# Mutating a nanobody against a fibronectin type III domain

A lysine on one strand of the target stood amid charged nanobody side chains, forming salt bridges with the acidic ones while an arginine lay close by. The target was a fibronectin type III domain-containing protein from Eubacteriales.

Target sequence: MKTTTSTSYQNTSPSKTSTYYYKVIAYKTVNGKKYNGKYSSVIASATTPSRPTITVTSPSTRTVKVTWNKITGASGYEIYRKTSSSGTYTRIKTITSGSTLSYTNSSLTKGKTYYYKVRAYKNVNGKKLYSSYSSVKSVKCK

Starting nanobody: QVQLVESGGGLVQVGGSLRLSCVVSGSIDFLQEIGWYRQAPGKRREMVADIFESGLTHYAGSVKGRFTISRDNAKKTSYLQMNNVKPEDTGVYYCRLDLDGPYWGQGTQVTVSS

Folding the sequences together gives this model.
């Protein structure tokens, strides 16, 4: 008997925590036709990653460094920035390693204030499962 | 879904005061930065004030010293205290919540009369 894992999940907004549940279904093939058994009870779950906490500094002229804590199970992080208090956040970097905990934003305007937030993600069955965004931090660029 | 509802608008005389409220409802774990914008007839919507989760505030120059933004995280509510209002403060006031994109309320009209 072949066992094929079938998953269902709920994509949620970055503003809320969700838990995903996994089930499996057994099946057999007879004369080229697939016959499914019943789904198992829930055998696994995955939870959205924890929201990161960030620190934002301007260590040198025209440069900002964004640093965050390691998020357990994260596959990576997304860094968002806006360039004015009334502006819109744009994703300026996707980090594809859960162990990378900083990003340096260069070629910025001296004296200008920049606003940053970060979210973590897990890769689950080919899709990203996002944390809530960090609290926003800002810094005046040297 | 997340919804924003403004209230407290109305008619106010020059030099008077008015307090606006914005209640955020829906499934939300963390109330992020929230702000107030306004739009006068024939003009672009402009930022008035915003307040970050940390409590850090920003104000447009035209309202600094006269308006105060605050938030109550338990009630998921932001307040805009408008003091010493001027004719230029007339417009529709919108609440904005900045999450995975901007969320807007329906607006509340403020009319300053002499």
């Amino acid at each position: 008997m072949k066992t094929t894992t079938s998953t269902s999940y709920q994509n949620t907004s970055p503003s809320k925590t969700s838990t995903y549940y996994y089930k499996v279904i057994a099946y057999k093939t007879v004369n080229g036709k697939k016959y499914n058994g019943k789904y198992s009870s829930v055998i696994a779950s995955a939870t959205t990653p924890s929201r990161p906490t960030i620190t934002v500094t301007s260590p040198s002229t025209r440069t900002v460094k964004v640093t965050w804590n390691k998020i357990t199970g994260a596959s990576g992080y997304e860094i968002y920035r806006k360039t004015s208090s009334s502006g819109t956040y744009t994703r300026i970097k996707t980090i594809t390693s859960g162990s990378t905990l900083s990003y340096t934003n260069s070629s910025l305007t001296k004296g200008k204030t920049y606003y940053y937030k970060v979210r973590a993600y897990k890769n689950v069955n080919g899709k990203k499962l996002y944390s809530s965004y960090s609290s926003v931090k800002s810094v005046k660029c040297k | 879904q997340v919804q924003l509802v403004e209230s407290g608008g109305g008619l106010v005389q020059v030099g008077g005061s008015l307090r606006l409220s914005c209640v955020v409802s829906g499934s939300i774990d963390f109330l992020q930065e929230i702000g107030w914008y306004r739009q006068a007839p024939g003009k672009r919507r402009e930022m008035v004030a915003d307040i970050f989760e940390s409590g850090l505030t920003h104000y447009a120059g035209s309202v600094k010293g006269r308006f105060t933004i605050s938030r109550d995280n338990a009630k998921k509510t932001s307040y805009l205290q408008m003091n010493n209002v001027k004719p230029e403060d007339t417009g529709v006031y919108y609440c904005r919540l900045d999450l995975d994109g901007p969320y807007w309320g329906q607006g509340t009209q403020v009319t300053v009369s002499s």

That lysine was Lys82, with numbering sequential along each chain rather than by an antibody scheme. All structures and binding changes came from a model's prediction of each variant's interface, and none was measured. Each step mutated the baseline, the best nanobody so far.

## Step 1: F52Y/Y103Q

The binder's Phe52, in CDR2, rested against target Tyr115 and Val136, while Tyr103 in CDR3 had no consistent contact. The pair was predicted to improve binding and became the baseline.

Tyr52 kept that packing and added a hydrogen bond to target Lys82, and Gln103 remained unengaged. Binder Asp100 also gained a salt bridge to Arg119 and a hydrogen bond to Tyr133. The new hydroxyl plausibly helped, although neither mutation was tested alone.

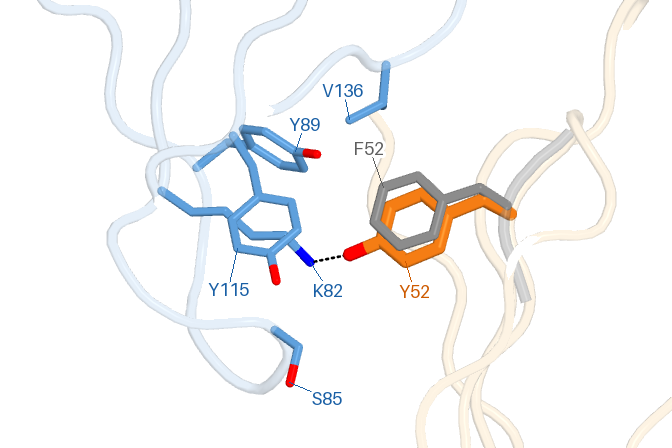
F52Y, with the old side chain gray, the new one orange, and target residues including Lys82, Tyr115 and Val136 blue. Here and below, any dashes link polar atoms that lie close in one sampled model; only those that persist from model to model count as bonds in the text.

## Step 2: F30E/D98T

In CDR1, Phe30 lay against target Arg51 and Ser132. In CDR3, Asp98 touched target Tyr89 and hydrogen-bonded through its backbone to Lys117. Predicted affinity fell sharply, and the baseline stood.

The variant could not be placed reliably. Losing the ring, the CDR3 carboxylate or both may have been responsible.

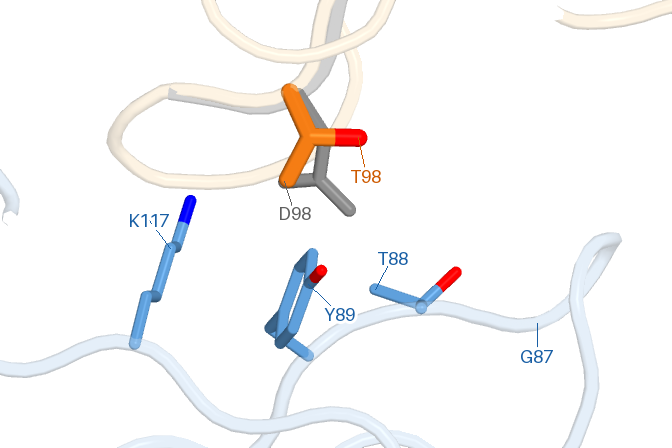
D98T overlaid on the earlier pose, near target Tyr89 and Lys117.

## Step 3: D29I

Asp29 in CDR1 only grazed target Ser132. Isoleucine was predicted to strengthen binding and was carried forward.

Ile29 settled against target Lys16. A lysine's long hydrocarbon stem offers a surface for nonpolar packing, which may have helped in this background. Binder Arg96 meanwhile lost a hydrogen bond to Thr88.

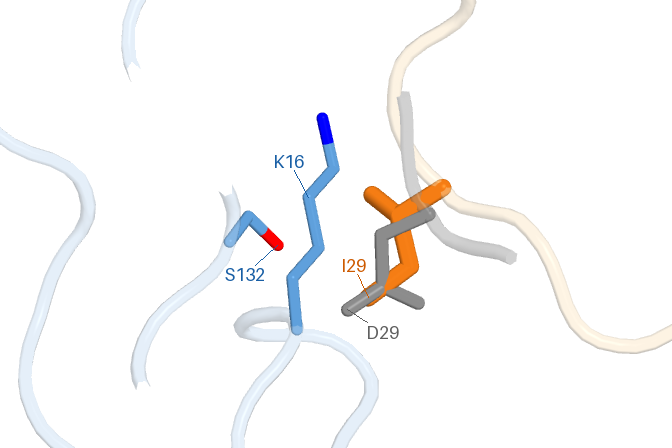
D29I beside target Lys16 and Ser132.

## Step 4: E33I/L99V

Glu33 in CDR1 formed a salt bridge with target Lys82 and a hydrogen bond with Tyr89. The backbone of Leu99 in CDR3 bonded to target Lys117. The modelled interface deteriorated severely, and both mutations were dropped.

No dependable pose emerged. Isoleucine cannot supply glutamate's polar bonds, making E33I the likelier cause, though L99V was not excluded.

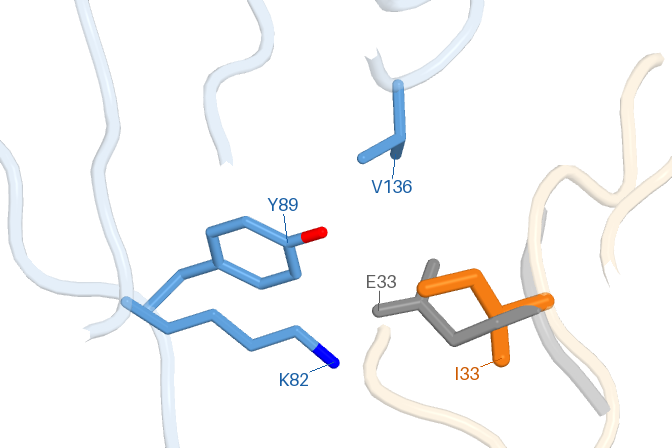
E33I overlaid on the earlier pose, with target Lys82, Tyr89 and Val136.

## Step 5: P102A

Pro102 in CDR3 made only glancing contact with target Thr88. Alanine was expected to reduce affinity greatly and was not kept.

Ala102 had no stable contact. Binder Ile29 gained packing on Asn11, but hydrogen bonds from binder Arg96 to Ser86 and from Leu99 to Lys117 disappeared. Proline's rigid backbone may have helped shape CDR3.

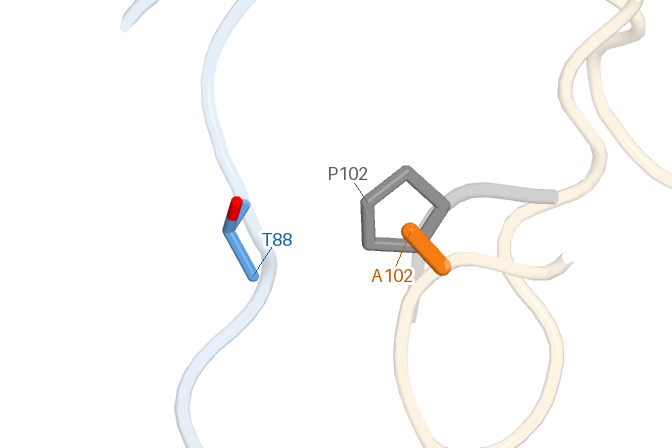
P102A beside target Thr88.

## Step 6: F30Y/Q32N

Within CDR1, Phe30 leaned on target Lys16, Arg51 and Ser132, and Gln32 hydrogen-bonded to the backbone of Ser134. Predicted affinity rose, and the pair entered the baseline.

Tyr30 kept the same neighbours. Asn32 bonded to the target backbone at Ser134 and Val136 and nestled against Ser135 and Val136. In CDR3, hydrogen bonds to target Thr88 and Tyr89 appeared as those from Arg96 to Ser86 and Leu99 to Lys117 vanished, and binder Tyr52 lost packing on Lys82. The shorter amide seemed to fit the target loop better, but its contribution was not isolated.

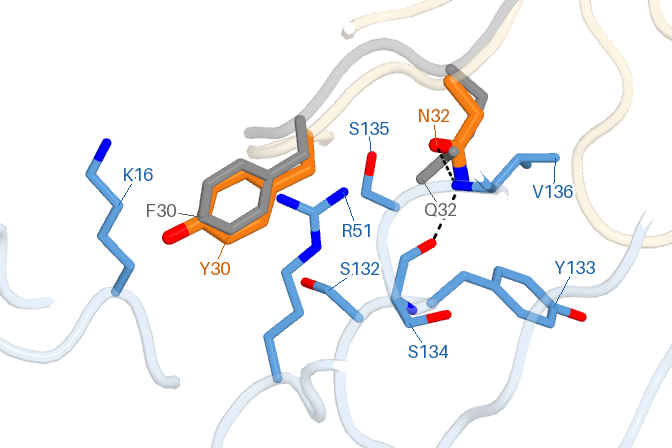
F30Y/Q32N with target Lys16, Arg51 and Ser132 through Val136.

## Step 7: Y30D/R96L

Binder Tyr30 covered target Lys16, Arg51 and Ser132, while Arg96 in CDR3 hydrogen-bonded to Thr88 and the backbone of Gly87. The mutations were predicted to impair binding severely and were discarded.

The pose was uncertain. Aspartate lacks a ring's packing surface and leucine lacks arginine's side-chain donors, so either could have mattered.

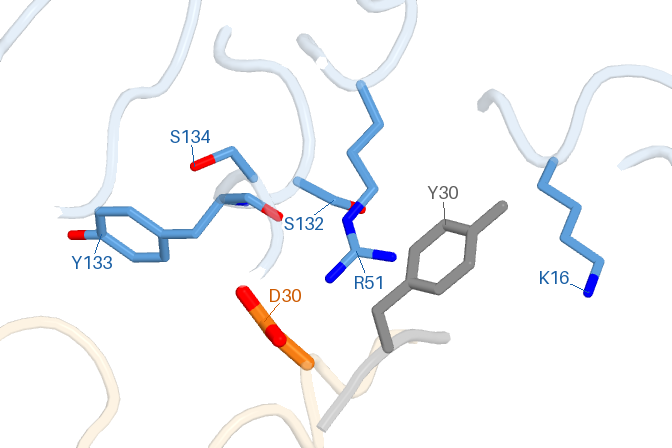
Y30D overlaid on the earlier pose, near target Lys16, Arg51 and Ser132.

## Step 8: Y30F/D100R

Binder Tyr30 sat against Lys16, Arg51 and Ser132, and Asp100 in CDR3 paired with target Arg119 and hydrogen-bonded to Tyr133. Predicted affinity fell steeply, leaving the baseline unchanged.

No reliable complex resulted. Earlier baselines had accommodated Phe30, so suspicion fell on D100R, which would put a positive charge beside target Arg119.

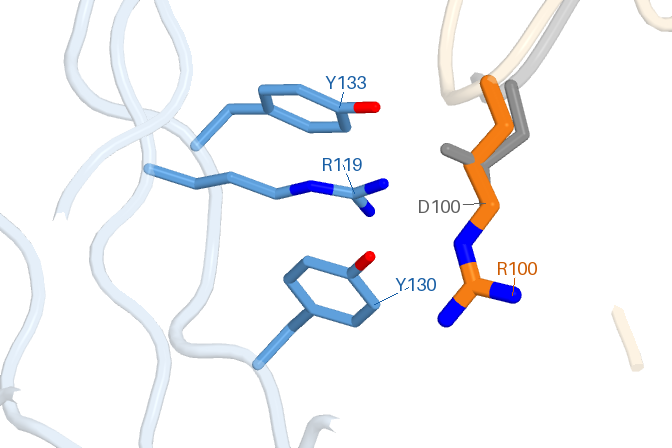
D100R overlaid on the earlier pose, with target Arg119, Tyr130 and Tyr133.

## Step 9: I29D

Binder Ile29, which rested on target Lys16, reverted to aspartate. Predicted binding was essentially unchanged, and the baseline retained isoleucine.

Asp29 brushed target Ser15, Lys16 and Ser132, and binder Tyr30 lost its packing on Lys16. Isoleucine's advantage in step 3 apparently depended on context, perhaps on the CDR1 neighbours mutated since.

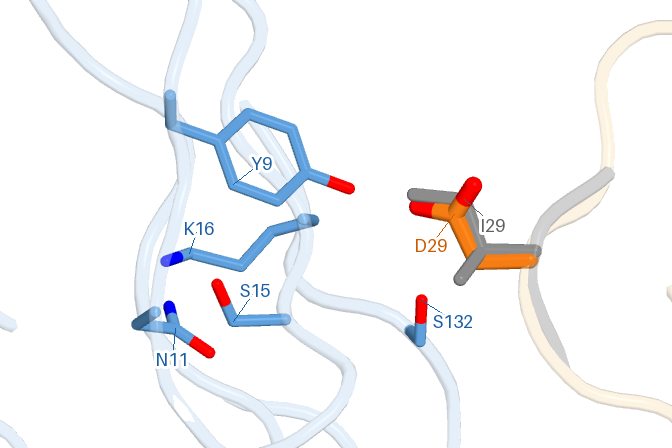
I29D near target Ser15, Lys16 and Ser132.

## Step 10: R96G/P102I

Binder Arg96 hydrogen-bonded to the target loop at Gly87 and Thr88, and Pro102 pressed against Thr88. The pair was predicted to weaken binding greatly and was set aside.

Neither replacement held a contact. Binder Asn32 lost its packing, and Asp98 traded its hydrogen bond to Tyr89 for a salt bridge with Lys117, to which Leu99 also bonded again. Releasing the target loop or reshaping CDR3 probably outweighed those gains.

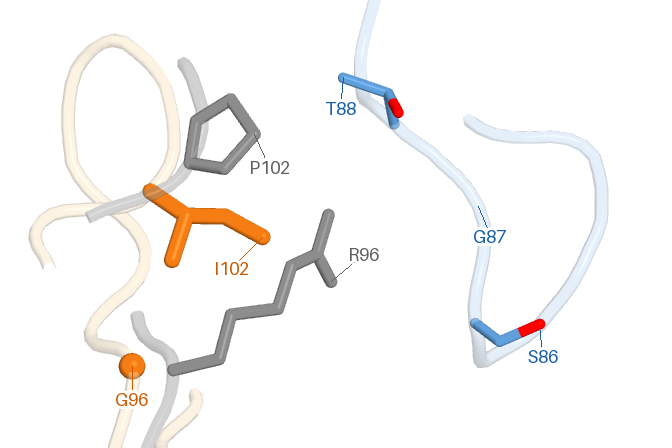
R96G/P102I beside target Ser86, Gly87 and Thr88.

## Step 11: S27Y/Y52L

Ser27 in CDR1 had no lasting contact, whereas binder Tyr52 bonded to Lys82 and lay against Tyr115 and Val136. The modelled interface deteriorated, so the baseline stayed.

Tyr27 hydrogen-bonded to target Tyr9, and binder Asp98 and Leu99 changed contacts as in step 10. Leu52 reached only Val136, suggesting that the gains did not compensate for the missing ring and hydroxyl.

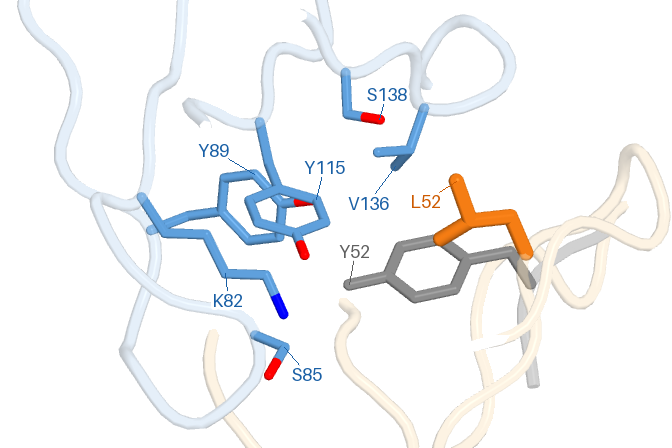
Y52L among target Lys82, Tyr115 and Val136.

## Step 12: D98M

Binder Asp98 touched target Tyr89 and bonded to its backbone, while its own backbone bonded to Lys117. Methionine was expected to reduce affinity drastically and was rejected.

The variant's placement was unresolved. Together with step 2, this suggested a need for a short acidic side chain near the target's lysines.

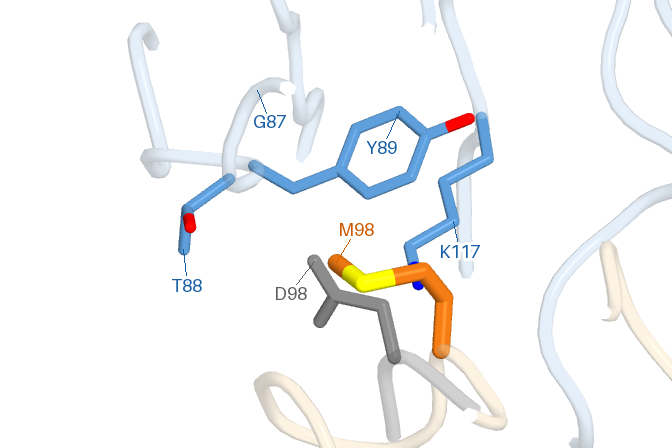
D98M overlaid on the earlier pose, near target Thr88, Tyr89 and Lys117.

## Step 13: Y30L

The ring of binder Tyr30 spanned target Lys16, Arg51 and Ser132. With leucine, predicted affinity fell a long way, and tyrosine stayed.

Leu30 kept Lys16 and Arg51 but missed Ser132. Binder Asn32 lost its Ser135 packing and Val136 hydrogen bond, although Tyr52 regained packing on Lys82. A broad, flat ring probably helped seat CDR1 along this target loop.

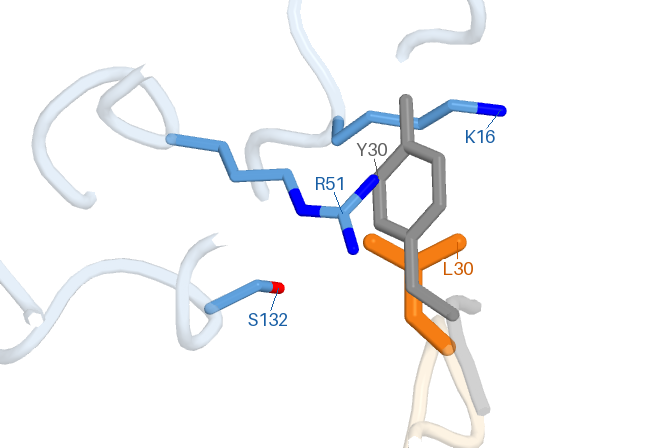
Y30L with target Lys16, Arg51 and Ser132.

## Step 14: Y52D

Binder Tyr52 combined a hydrogen bond to Lys82 with packing against Tyr115 and Val136. Aspartate was predicted to impair binding heavily and was not adopted.

No trustworthy pose was found. Although its charge complements lysine, aspartate was probably too short and polar for a surface that had accommodated phenylalanine and tyrosine.

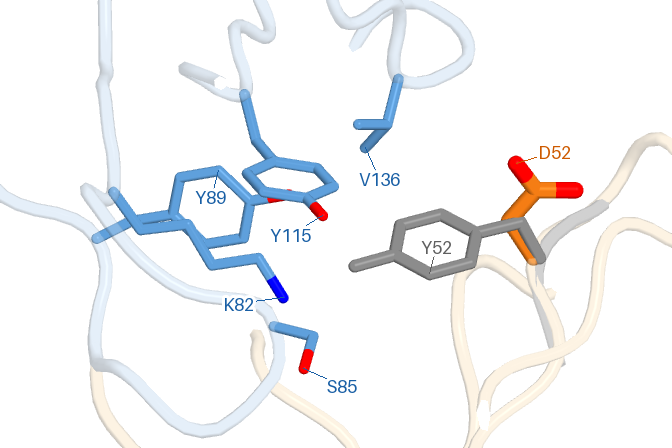
Y52D overlaid on the earlier pose, among target Lys82, Tyr115 and Val136.

## Step 15: I29M/D50I

Binder Ile29 leaned on target Lys16, and Asp50 in CDR2 skimmed Ser85. The modelled interface deteriorated greatly, and neither mutation was kept.

Met29 still touched Lys16 and added a hydrogen bond through its own backbone, while Ile50 packed against Ser85. Binder Asn32 and His58 lost packing on Ser135 and Tyr115, respectively. These modest shifts did not explain so large a decline.

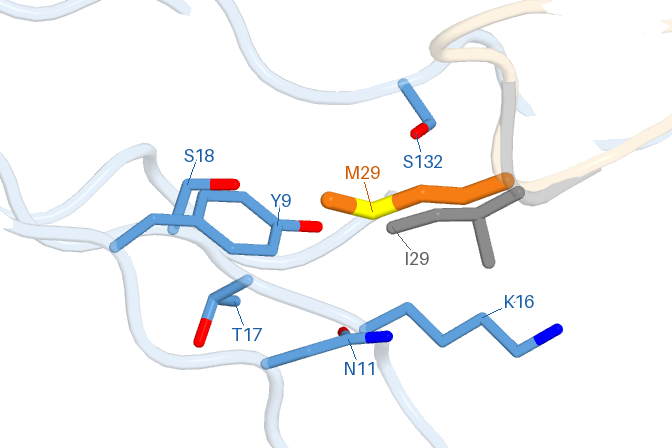
I29M near target Asn11, Lys16 and Ser132.

## The final design

The best design carried D29I/F30Y/Q32N/F52Y/Y103Q, from steps 1, 3 and 6. Its interface was modelled with confidence, and it was predicted to bind far better than the starting nanobody.

Final sequence: QVQLVESGGGLVQVGGSLRLSCVVSGSIIYLNEIGWYRQAPGKRREMVADIYESGLTHYAGSVKGRFTISRDNAKKTSYLQMNNVKPEDTGVYYCRLDLDGPQWGQGTQVTVSS

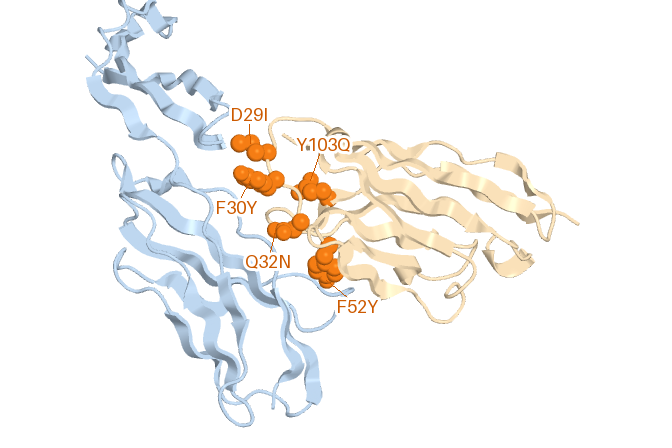
The final complex, with the target pale blue, the binder pale orange and the mutated side chains as orange spheres.

## What this target wanted from a binder

The predictions favored aromatic rings at binder positions 30 and 52, the first against target Lys16, Arg51 and Ser132, the second against Tyr115 and Val136 with a hydroxyl reaching Lys82. Acidic binder residues met the basic, polar surface: Glu33 at Lys82, Asp98 at Tyr89, Asp100 at Arg119 and the untested Glu53 at Arg51. The favored design also used a short amide at 32 along the target backbone, with Arg96 and Pro102 at the loop around target Thr88. Position 29 accepted isoleucine or aspartate in the final background.

The predictions argued against replacing either ring with leucine or an acid, Asp98 with methionine, or Pro102 with alanine. Removing the charges at 33, 50 or 96, or reversing that at 100, also looked unfavorable, though that evidence came only from paired mutations.